Biochemist: An exposed loop proline marks this site, with strands to one side and a helix to the other. The target is a HicB-like antitoxin domain-containing protein from Acidobacteriota: MPKAKKTYSYQINVVPEKEGGYTVLVPSLPGCISYGASVEEAAANAREAIELHLENLAAHKEPIPDGNDSVCIFTTLVQVTPSHV

The starting binder is an antibody Fv, numbered sequentially along each chain: VH: DVQLQESGPSLVKPSQTLSLTCSVTGDLIRNGNWSWIRKFPGNRLEYMGYVLHNGYPFYNPSLKSRISITRDTSKNQYYLDLNSVTTEDTATYYCANNQNFYWGQGTLVTVSA VL: DIVLTQSPATLSVTPGNSVSLSCRASQSVGRFLHWYQQKSHESPRLLIKAASIRGSGIPSRFSGSGSGTDFTLSINSVETEDFGMYFCQQMFRRPMTFGGGTKLEIK

Co-folded model of the target and the binder:
């Protein structure tokens, strides 16, 4: 039976830019860069960029990193309305 | 193997636009991020900008609005246009990909009256 | 812009000896620091990516270390083919920047 495709997890660094939008860097995939006008768009574009980067590595028989060893990080937003500012 | 080859004029007059082409073989430009870098006399390197896999460009602010980087995925080429050049734009120009860190051979462009 | 300062500017070495080249960043770049070699009339060749990962086909005598602001490229037992220019590059923050280079020359 063929093996199931491996799933990879990569940490992304989302960097706000002074001129607006967000640049995304991928620590374990040097040279993988993407950008979006919102965090949501930047993350979606990063997924695309990462997939293309991995395909490029495979096509050139380069090692594919396992990511940053898949540390589970949970991040959430909390909305607040201060009673006085 | 991925190969990048710069082409364009070797001599440009001040106030004109420098236009260069990078022809890529062995990879598809839609699959990656593609850069222009220049090396001045005296060995100083400047990262001019890049175009992302989805066509979105980034330009070094040092070039203000003089720079444009575009691509034609059907020809597997990407381009540099640098407007209003001066003698200070004399440099060797390289195209490069970010994923594999391959560089073209470079092309010397001299800006002279 | 993140300034990368390479030292020394010139390093004279007898083949067979080992050397270390320094690259310092004006602010942290994490591990987004790459090293290139450029010989006369050639384009740059990647040596080390992400501070410590050797590029494909790079001899094991080349190694990189550091993170944050202080980075080192080490060459064990320098060979005659190693003479030339060495540049560091950061890809942490736009605009990406290069160091001024270290010239490795025969003593």
């Amino acid at each position: 039976m063929p093996k199931a495709k491996k799933t990879y997890s990569y940490q992304i660094n989302v960097v706000p830019e002074k001129e607006g939008g967000y640049t995304v860097l991928v620590p374990s995939l040097p040279g993988c860069i993407s950008y979006g006008a919102s965090v949501e768009e930047a993350a979606a574009n990063a997924r695309e960029a990462i997939e293309l980067h991995l395909e490029n590595l495979a096509a050139h028989k380069e090692p594919i990193p396992d990511g940053n060893d898949s540390v589970c990080i949970f991040t959430t937003l909390v909305q607040v309305t201060p009673s006085h500012v | 193997d991925v190969q990048l080859q710069e082409s364009g004029p070797s001599l440009v007059k001040p106030s004109q636009t420098l236009s260069l082409t990078c022809s890529v073989t062995g990879d598809l430009i839609r699959n990656g991020n593609w850069s222009w870098i220049r090396k001045f006399p005296g060995n100083r390197l400047e990262y001019m900008g890049y175009v992302l896999h989805n066509g979105y460009p980034f330009y070094n602010p040092s070039l203000k609005s003089r720079i444009s980087i575009t691509r034609d995925t059907s020809k597997n080429q990407y381009y540099l246009d640098l407007n209003s050049v001066t003698t200070e734009d004399t440099a060797t120009y390289y195209c490069a990909n970010n994923q594999n860190f391959y560089w073209g051979q470079g092309t010397l462009v001299t800006v002279s009256a | 812009d993140i300034v990368l300062t390479q030292s020394p500017a010139t390093l004279s070495v007898t083949p067979g000896n080992s050397v270390s080249l320094s690259c310092r960043a004006s602010q942290s770049v994490g591990r987004f620091l790459h090293w290139y070699q450029q010989k006369s009339h050639e384009s740059p060749r990647l040596l080390i990516k992400a501070a410590s990962i050797r590029g494909s086909g790079i001899p094991s005598r080349f190694s990189g270390s550091g993170s944050g602001t202080d980075f080192t490229l080490s060459i064990n037992s320098v060979e005659t083919e190693d003479f030339g220019m060495y540049f560091c590059q950061q890809m942490f923050r736009r605009p990406m920047t290069f160091g001024g280079g270290t010239k490795l020359e025969i003593k």

Structural biologist: All the structures and binding effects we discuss are computed predictions, not measurements.

Biochemist: What do heavy p.Phe101Lys in CDR-H3 and light p.Ala50Phe in CDR-L2 do to complex formation?

Structural biologist: It is predicted to be disfavoured. Both original residues rest against target Pro30, and the mutant cannot be placed reliably. Added charge or bulk may suit that nonpolar ring poorly.

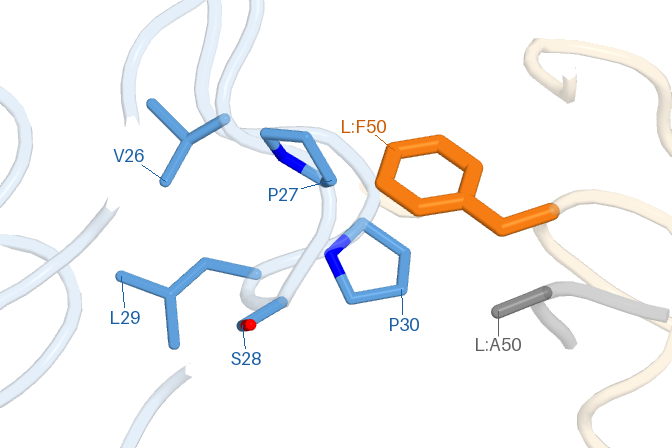
Light p.Ala50Phe near target Pro30, with the old side chain gray, the new one orange and target residues blue. Only one of the repeated predictions is pictured each time, with dashes for its possible hydrogen bonds; the text counts only contacts that most of the models share.

Biochemist: Would you keep or drop light p.Phe32Tyr, in CDR-L1?

Structural biologist: Either way; predicted binding hardly shifts, so the baseline stays. The ring still covers target Leu25 and Pro27, and a new hydrogen bond to target Asn13 may offset lost packing on Val26.

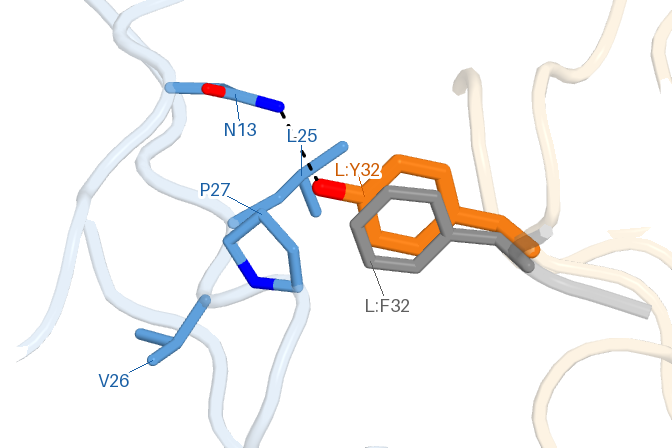
Light p.Phe32Tyr with target Asn13, Leu25, Val26 and Pro27.

Biochemist: Gain, loss or no change from light p.Phe32Tyr plus heavy p.Gln99Asn in CDR-H3?

Structural biologist: No real change is predicted. The tyrosine behaves as before, while the shorter amide stays against target His53 and adds a hydrogen bond to it. Neither swap is retained.

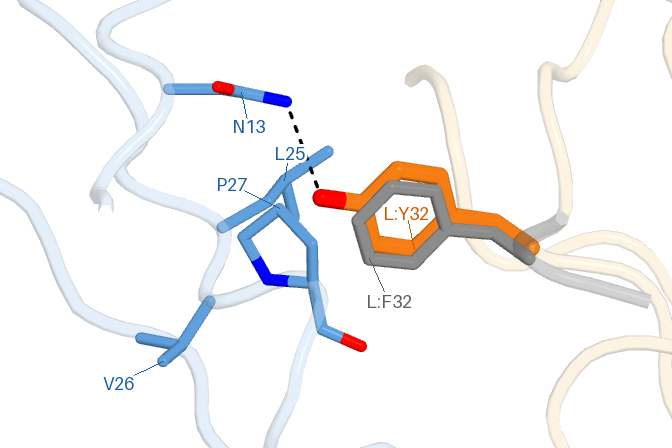
Light p.Phe32Tyr beside target Asn13 and Leu25 to Pro27.

Biochemist: How does the complex fare with heavy p.Asn100Arg and p.Phe101Thr?

Structural biologist: Its formation is predicted to be disfavoured, with no dependable pose. In the baseline, heavy Asn100 hydrogen-bonds to target Asn56 and heavy Phe101 covers target Pro30. Arginine may crowd the helix, or threonine may fit poorly.

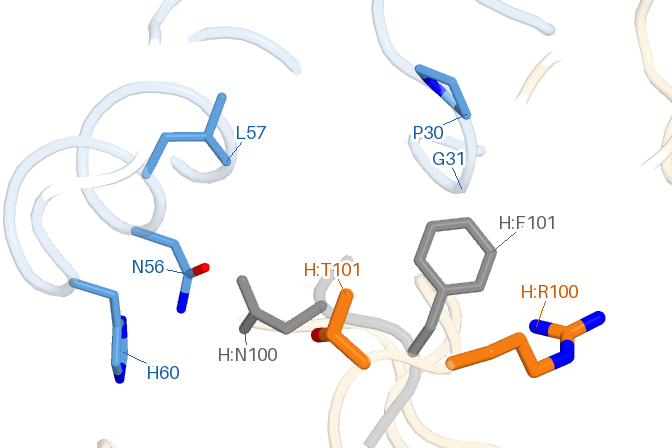
Heavy p.Asn100Arg and p.Phe101Thr laid onto the earlier design's pose, near target Pro30 and Asn56.

Biochemist: Keep or drop light p.Arg94Pro, in CDR-L3?

Structural biologist: Drop it; predicted binding suffers. The arginine forms salt bridges with target Glu17 and Glu19 and hydrogen-bonds to Thr23. The mutant's placement is uncertain, but proline, besides removing the charge, restricts the backbone and may distort the loop.

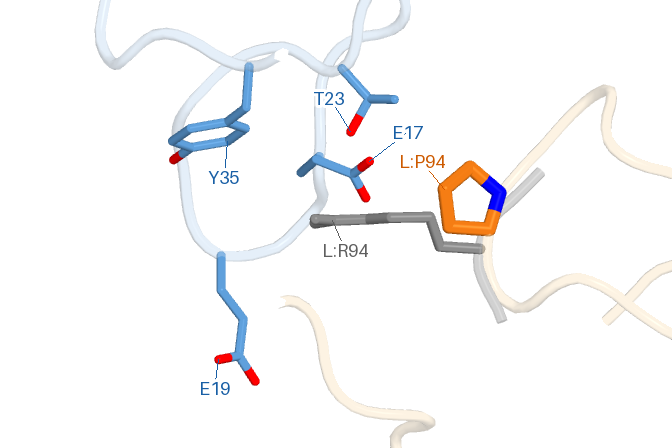
Light p.Arg94Pro with target Glu17, Glu19 and Thr23.

Biochemist: Gain, loss or no change from heavy p.Asn54Tyr and p.Tyr56Phe, in CDR-H2?

Structural biologist: A predicted loss. Originally, heavy Asn54 grazes target Asn45 and heavy Tyr56 leans on target Tyr35. No convincing pose emerges for the mutant, so either the added bulk or the missing hydroxyl could be responsible.

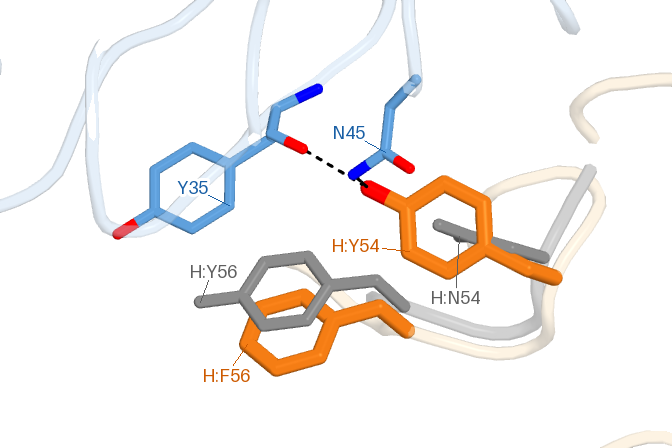
Heavy p.Asn54Tyr and p.Tyr56Phe with target Tyr35 and Asn45.

Biochemist: What do you expect from heavy p.Tyr102Phe in CDR-H3 with light p.Phe32Leu?

Structural biologist: Complex formation is predicted to be essentially unaffected. Heavy 102 trades a glancing contact with target Glu62 for one with His60. Light Leu32 holds target Pro27 but gives up Leu25 and Val26, suggesting an aromatic ring is dispensable here. The baseline stands.

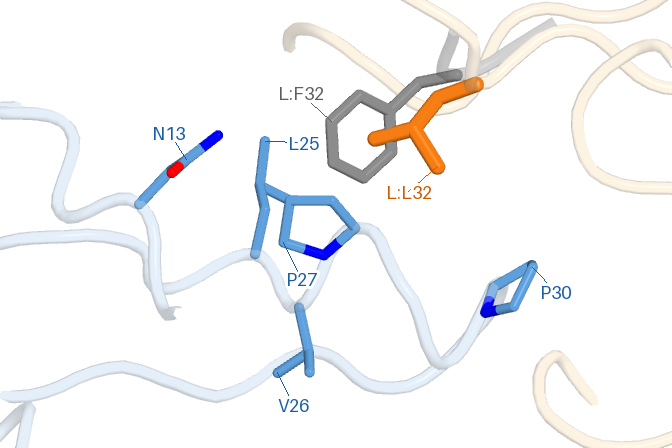
Light p.Phe32Leu with target Leu25, Val26 and Pro27.

Biochemist: Would you keep heavy p.Asn100Ser with light p.Arg94Asn?

Structural biologist: Either way; modelled binding stays level, so we leave them. Serine loses the bond to target Asn56, and light Asn94 only brushes target Glu17, without salt bridges. Heavy Asn31 also leaves target Leu52. Perhaps in compensation, heavy Phe58 meets target Glu17 and heavy Gln99 hydrogen-bonds to target His53.

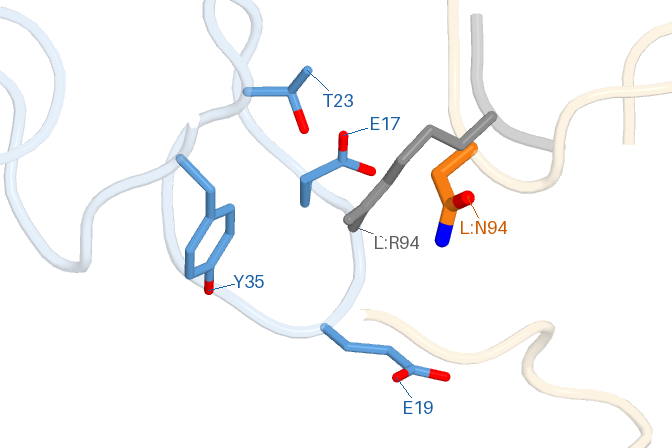
Light p.Arg94Asn with target Glu17, Glu19 and Thr23.

Biochemist: Gain, loss or no change from heavy p.Leu52Val, in CDR-H2?

Structural biologist: No appreciable change is predicted, and leucine stays. It lies across target Ile33, Ser34 and Tyr35, whereas the shorter valine just skims the first two. Light Arg94 loses its bridge to target Glu19, while heavy His53 gains target Asn45. The contacts don't explain why this costs so little.

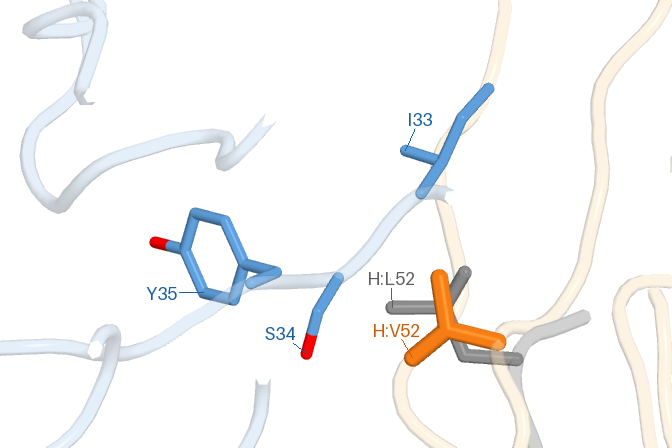
Heavy p.Leu52Val with target Ile33, Ser34 and Tyr35.

Biochemist: How do light p.Arg31Gln in CDR-L1 and light p.Met91Glu in CDR-L3 affect complex formation?

Structural biologist: It is predicted to be favoured, and both enter the baseline. Methionine only grazes target Leu25, Gly31 and Ile33; glutamate hydrogen-bonds to the Gly31 backbone and sits against Ile33. Heavy Phe58 also reaches target Tyr35. Light 31 makes no lasting contact in either form, so glutamate looks the likelier contributor, though neither swap is isolated.

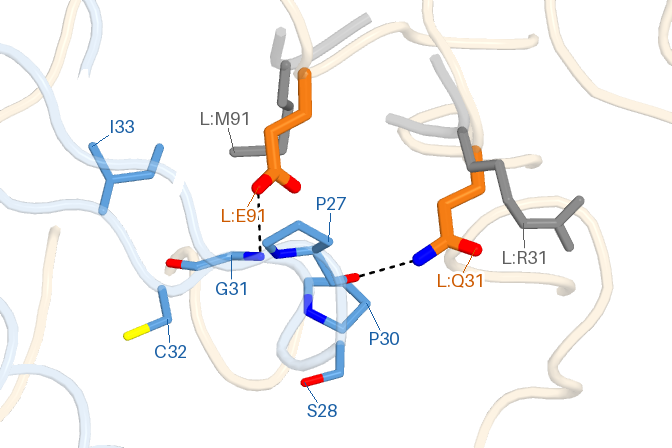
Light p.Met91Glu and p.Arg31Gln with target Pro27, Gly31 and Ile33.

Biochemist: Keep or drop heavy p.Phe58Leu in CDR-H2 with heavy p.Phe101Leu?

Structural biologist: Either way; predicted binding is similar, and the phenylalanines remain. Heavy Leu58 still meets target Tyr35. Heavy Leu101 and light Ala50 let go of target Pro30, but light His34 takes up contact, possibly keeping the proline covered.

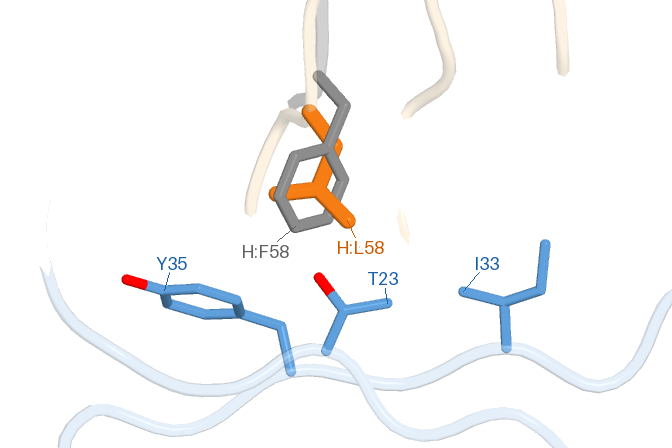
Heavy p.Phe58Leu with target Thr23, Ile33 and Tyr35.

Biochemist: Gain, loss or no change from heavy p.Phe58Tyr with the framework swap light p.Lys49Tyr?

Structural biologist: A computed loss. Light Tyr49 keeps target Pro30 but cannot reproduce lysine's salt bridge to target Glu62, and heavy Tyr58 leaves target Tyr35. Other contacts with target Val26, Leu52 and Glu62 go too, apparently outweighing a new bond from heavy Asn33 to the target Gly31 backbone.

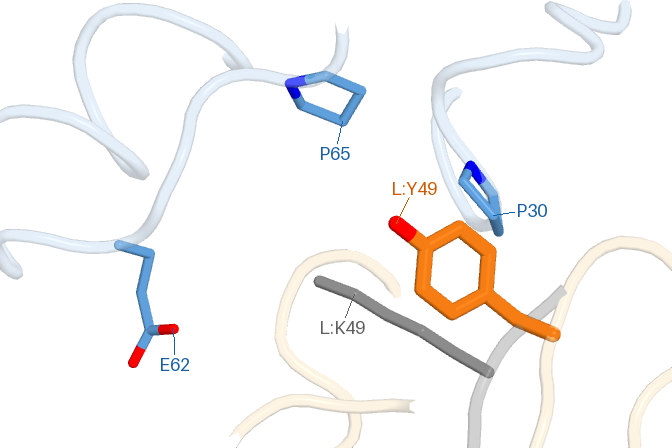
Light p.Lys49Tyr with target Pro30, Glu62 and Pro65.

Biochemist: What is the forecast for heavy p.Asp27Tyr in CDR-H1 with light p.Glu91Val?

Structural biologist: Complex formation is predicted to be about the same, so neither carries forward. Valine cannot make glutamate's bond to target Gly31 and merely brushes Leu25; contacts with target Val26, Tyr35 and Glu62 also fall away. Tyrosine preserves the hydrogen bond to target Asn56 and adds packing there, which may compensate.

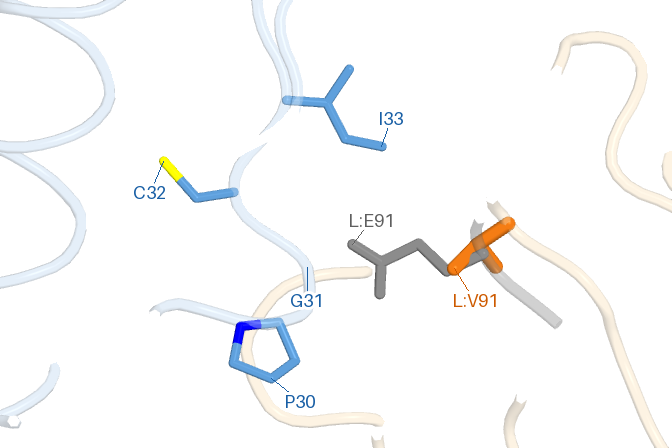
Light p.Glu91Val with target Pro30 to Ile33.

Biochemist: On the present baseline, would you keep light p.Phe32Tyr?

Structural biologist: Drop it; binding is expected to suffer. It again exchanges packing on target Val26 for a bond to Asn13, so those contacts don't explain the different result. The changed neighbours, light Gln31 and Glu91, may matter.

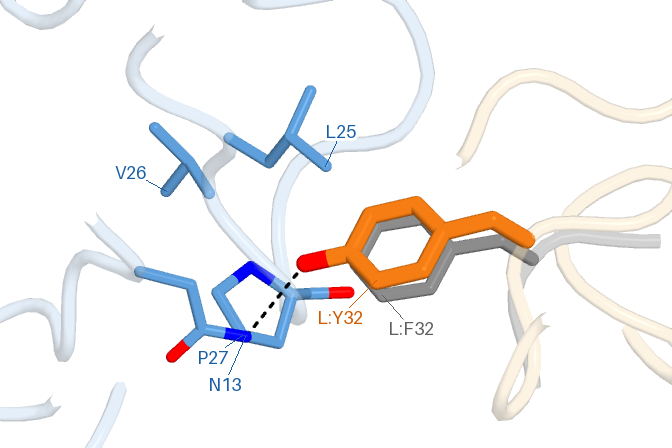
Light p.Phe32Tyr among target Asn13, Leu25, Val26 and Pro27.

Biochemist: Gain, loss or no change from heavy p.Asn54Thr and p.Gln99Asn?

Structural biologist: A predicted gain, and both join the baseline. Threonine turns a faint touch on target Asn45 into packing, and heavy Asn99 replaces packing on target His53 with a hydrogen bond. Heavy Val2 loses target His60, and heavy Asn100 its bond to target Glu62. Compact polar residues may suit this helix, but the credit cannot be divided.

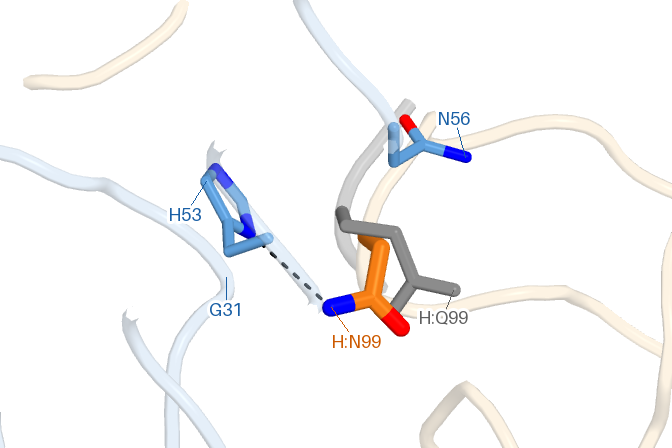
Heavy p.Gln99Asn with target Gly31, His53 and Asn56.

Biochemist: What does heavy p.Gly32Leu, in CDR-H1, do to complex formation?

Structural biologist: It is predicted to be favoured, making this mutant the baseline. Glycine has no stable contact, while leucine reaches target Asn56, probably filling space beside the helix. Target His60 also regains heavy Val2 and hydrogen-bonds to heavy Asp27.

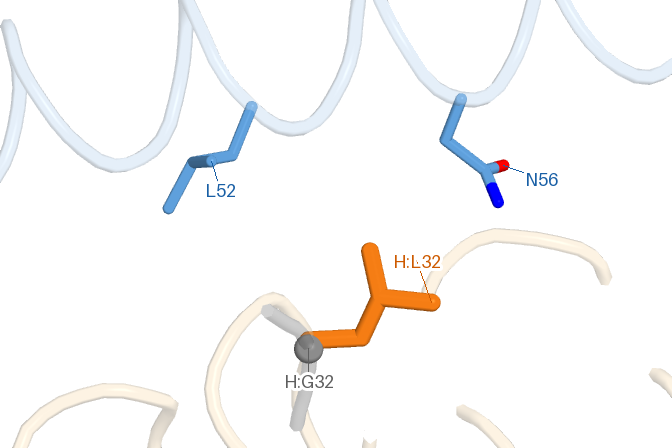
Heavy p.Gly32Leu with target Leu52 and Asn56.

Biochemist: Keep or drop heavy p.Leu32Ala?

Structural biologist: Drop it; modelled binding weakens. The packing on target Asn56 disappears, along with heavy Asp27's bond to target His60 and light Arg94's bridge to target Glu19. A methyl group seems too short to do leucine's job.

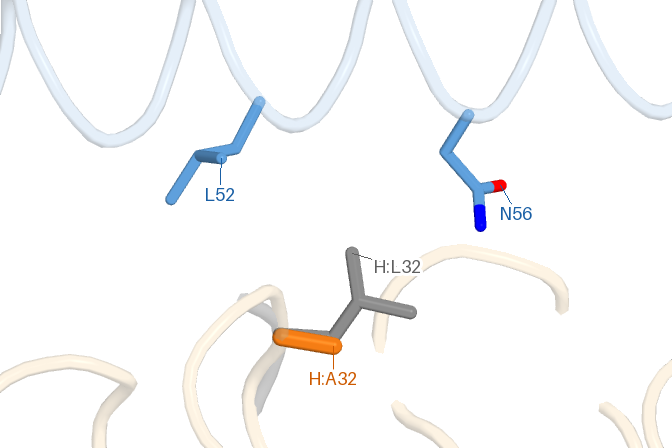
Heavy p.Leu32Ala with target Leu52 and Asn56.

Biochemist: Gain, loss or no change from heavy p.Pro57Thr in CDR-H2 with heavy p.Asn100Thr?

Structural biologist: A predicted gain, and both are kept. Heavy 57 stays clear of the target, and heavy Thr100 only skims target Asn56, where asparagine hydrogen-bonds to both Asn56 and Glu62. Heavy Thr54 settles against target Asn45 as heavy Phe58 leaves target Tyr35. These contacts don't account for the gain; removing proline might relax the loop.

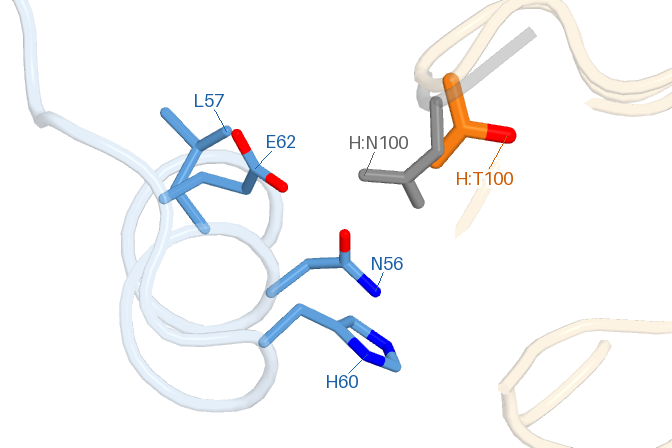
Heavy p.Asn100Thr with target Asn56, His60 and Glu62.

Biochemist: Which design comes out best overall?

Structural biologist: That one, with a confidently modelled interface and far better predicted binding than the start. It carries heavy p.Gly32Leu, p.Asn54Thr, p.Pro57Thr, p.Gln99Asn and p.Asn100Thr, plus light p.Arg31Gln and p.Met91Glu: VH: DVQLQESGPSLVKPSQTLSLTCSVTGDLIRNLNWSWIRKFPGNRLEYMGYVLHTGYTFYNPSLKSRISITRDTSKNQYYLDLNSVTTEDTATYYCANNNTFYWGQGTLVTVSA VL: DIVLTQSPATLSVTPGNSVSLSCRASQSVGQFLHWYQQKSHESPRLLIKAASIRGSGIPSRFSGSGSGTDFTLSINSVETEDFGMYFCQQEFRRPMTFGGGTKLEIK

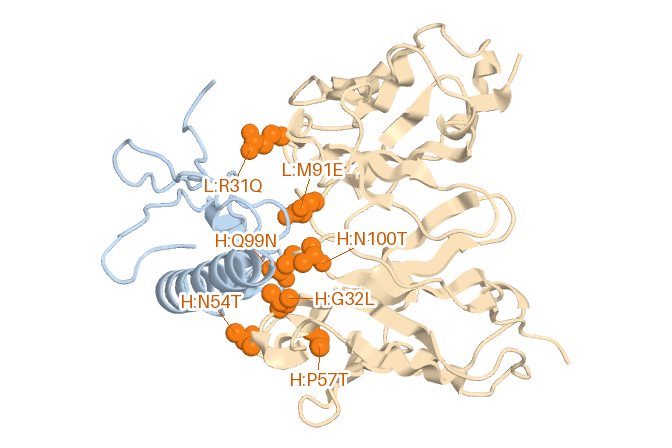
The whole final complex, with the target pale blue, the binder pale orange and side chains that differ from the start as orange spheres.

Biochemist: So what does this target want from a binder?

Structural biologist: Along its helix, the predictions favour a nonpolar side chain at heavy 32 long enough to reach target Asn56; that is the only gain traced to a single swap. Polar partners line the same helix: heavy Asp27 for target Asn56 and His60, heavy Asn99 for target His53, heavy Thr54 for target Asn45, and the unvaried heavy His53 for target Glu48.

In the central loop, the favoured design hydrogen-bonds to the target backbone through light Glu91 and heavy Asn33, and surrounds target Pro30 with heavy Phe101, light Lys49 and light Ala50. Toward the strands, heavy Leu52, heavy Tyr56 and light Phe32 supply hydrophobic packing, and light Arg94 pairs with target Glu17. Smaller nonpolar residues appear tolerated at heavy 52 and light 32.

The predictions argue against glycine or alanine at heavy 32, proline at light 94, and tyrosine at light 32 once light Gln31 and Glu91 are present. From paired swaps only, they also caution against positive charge at heavy 100 or 101, and large aromatics at heavy 54, light 49 or light 50.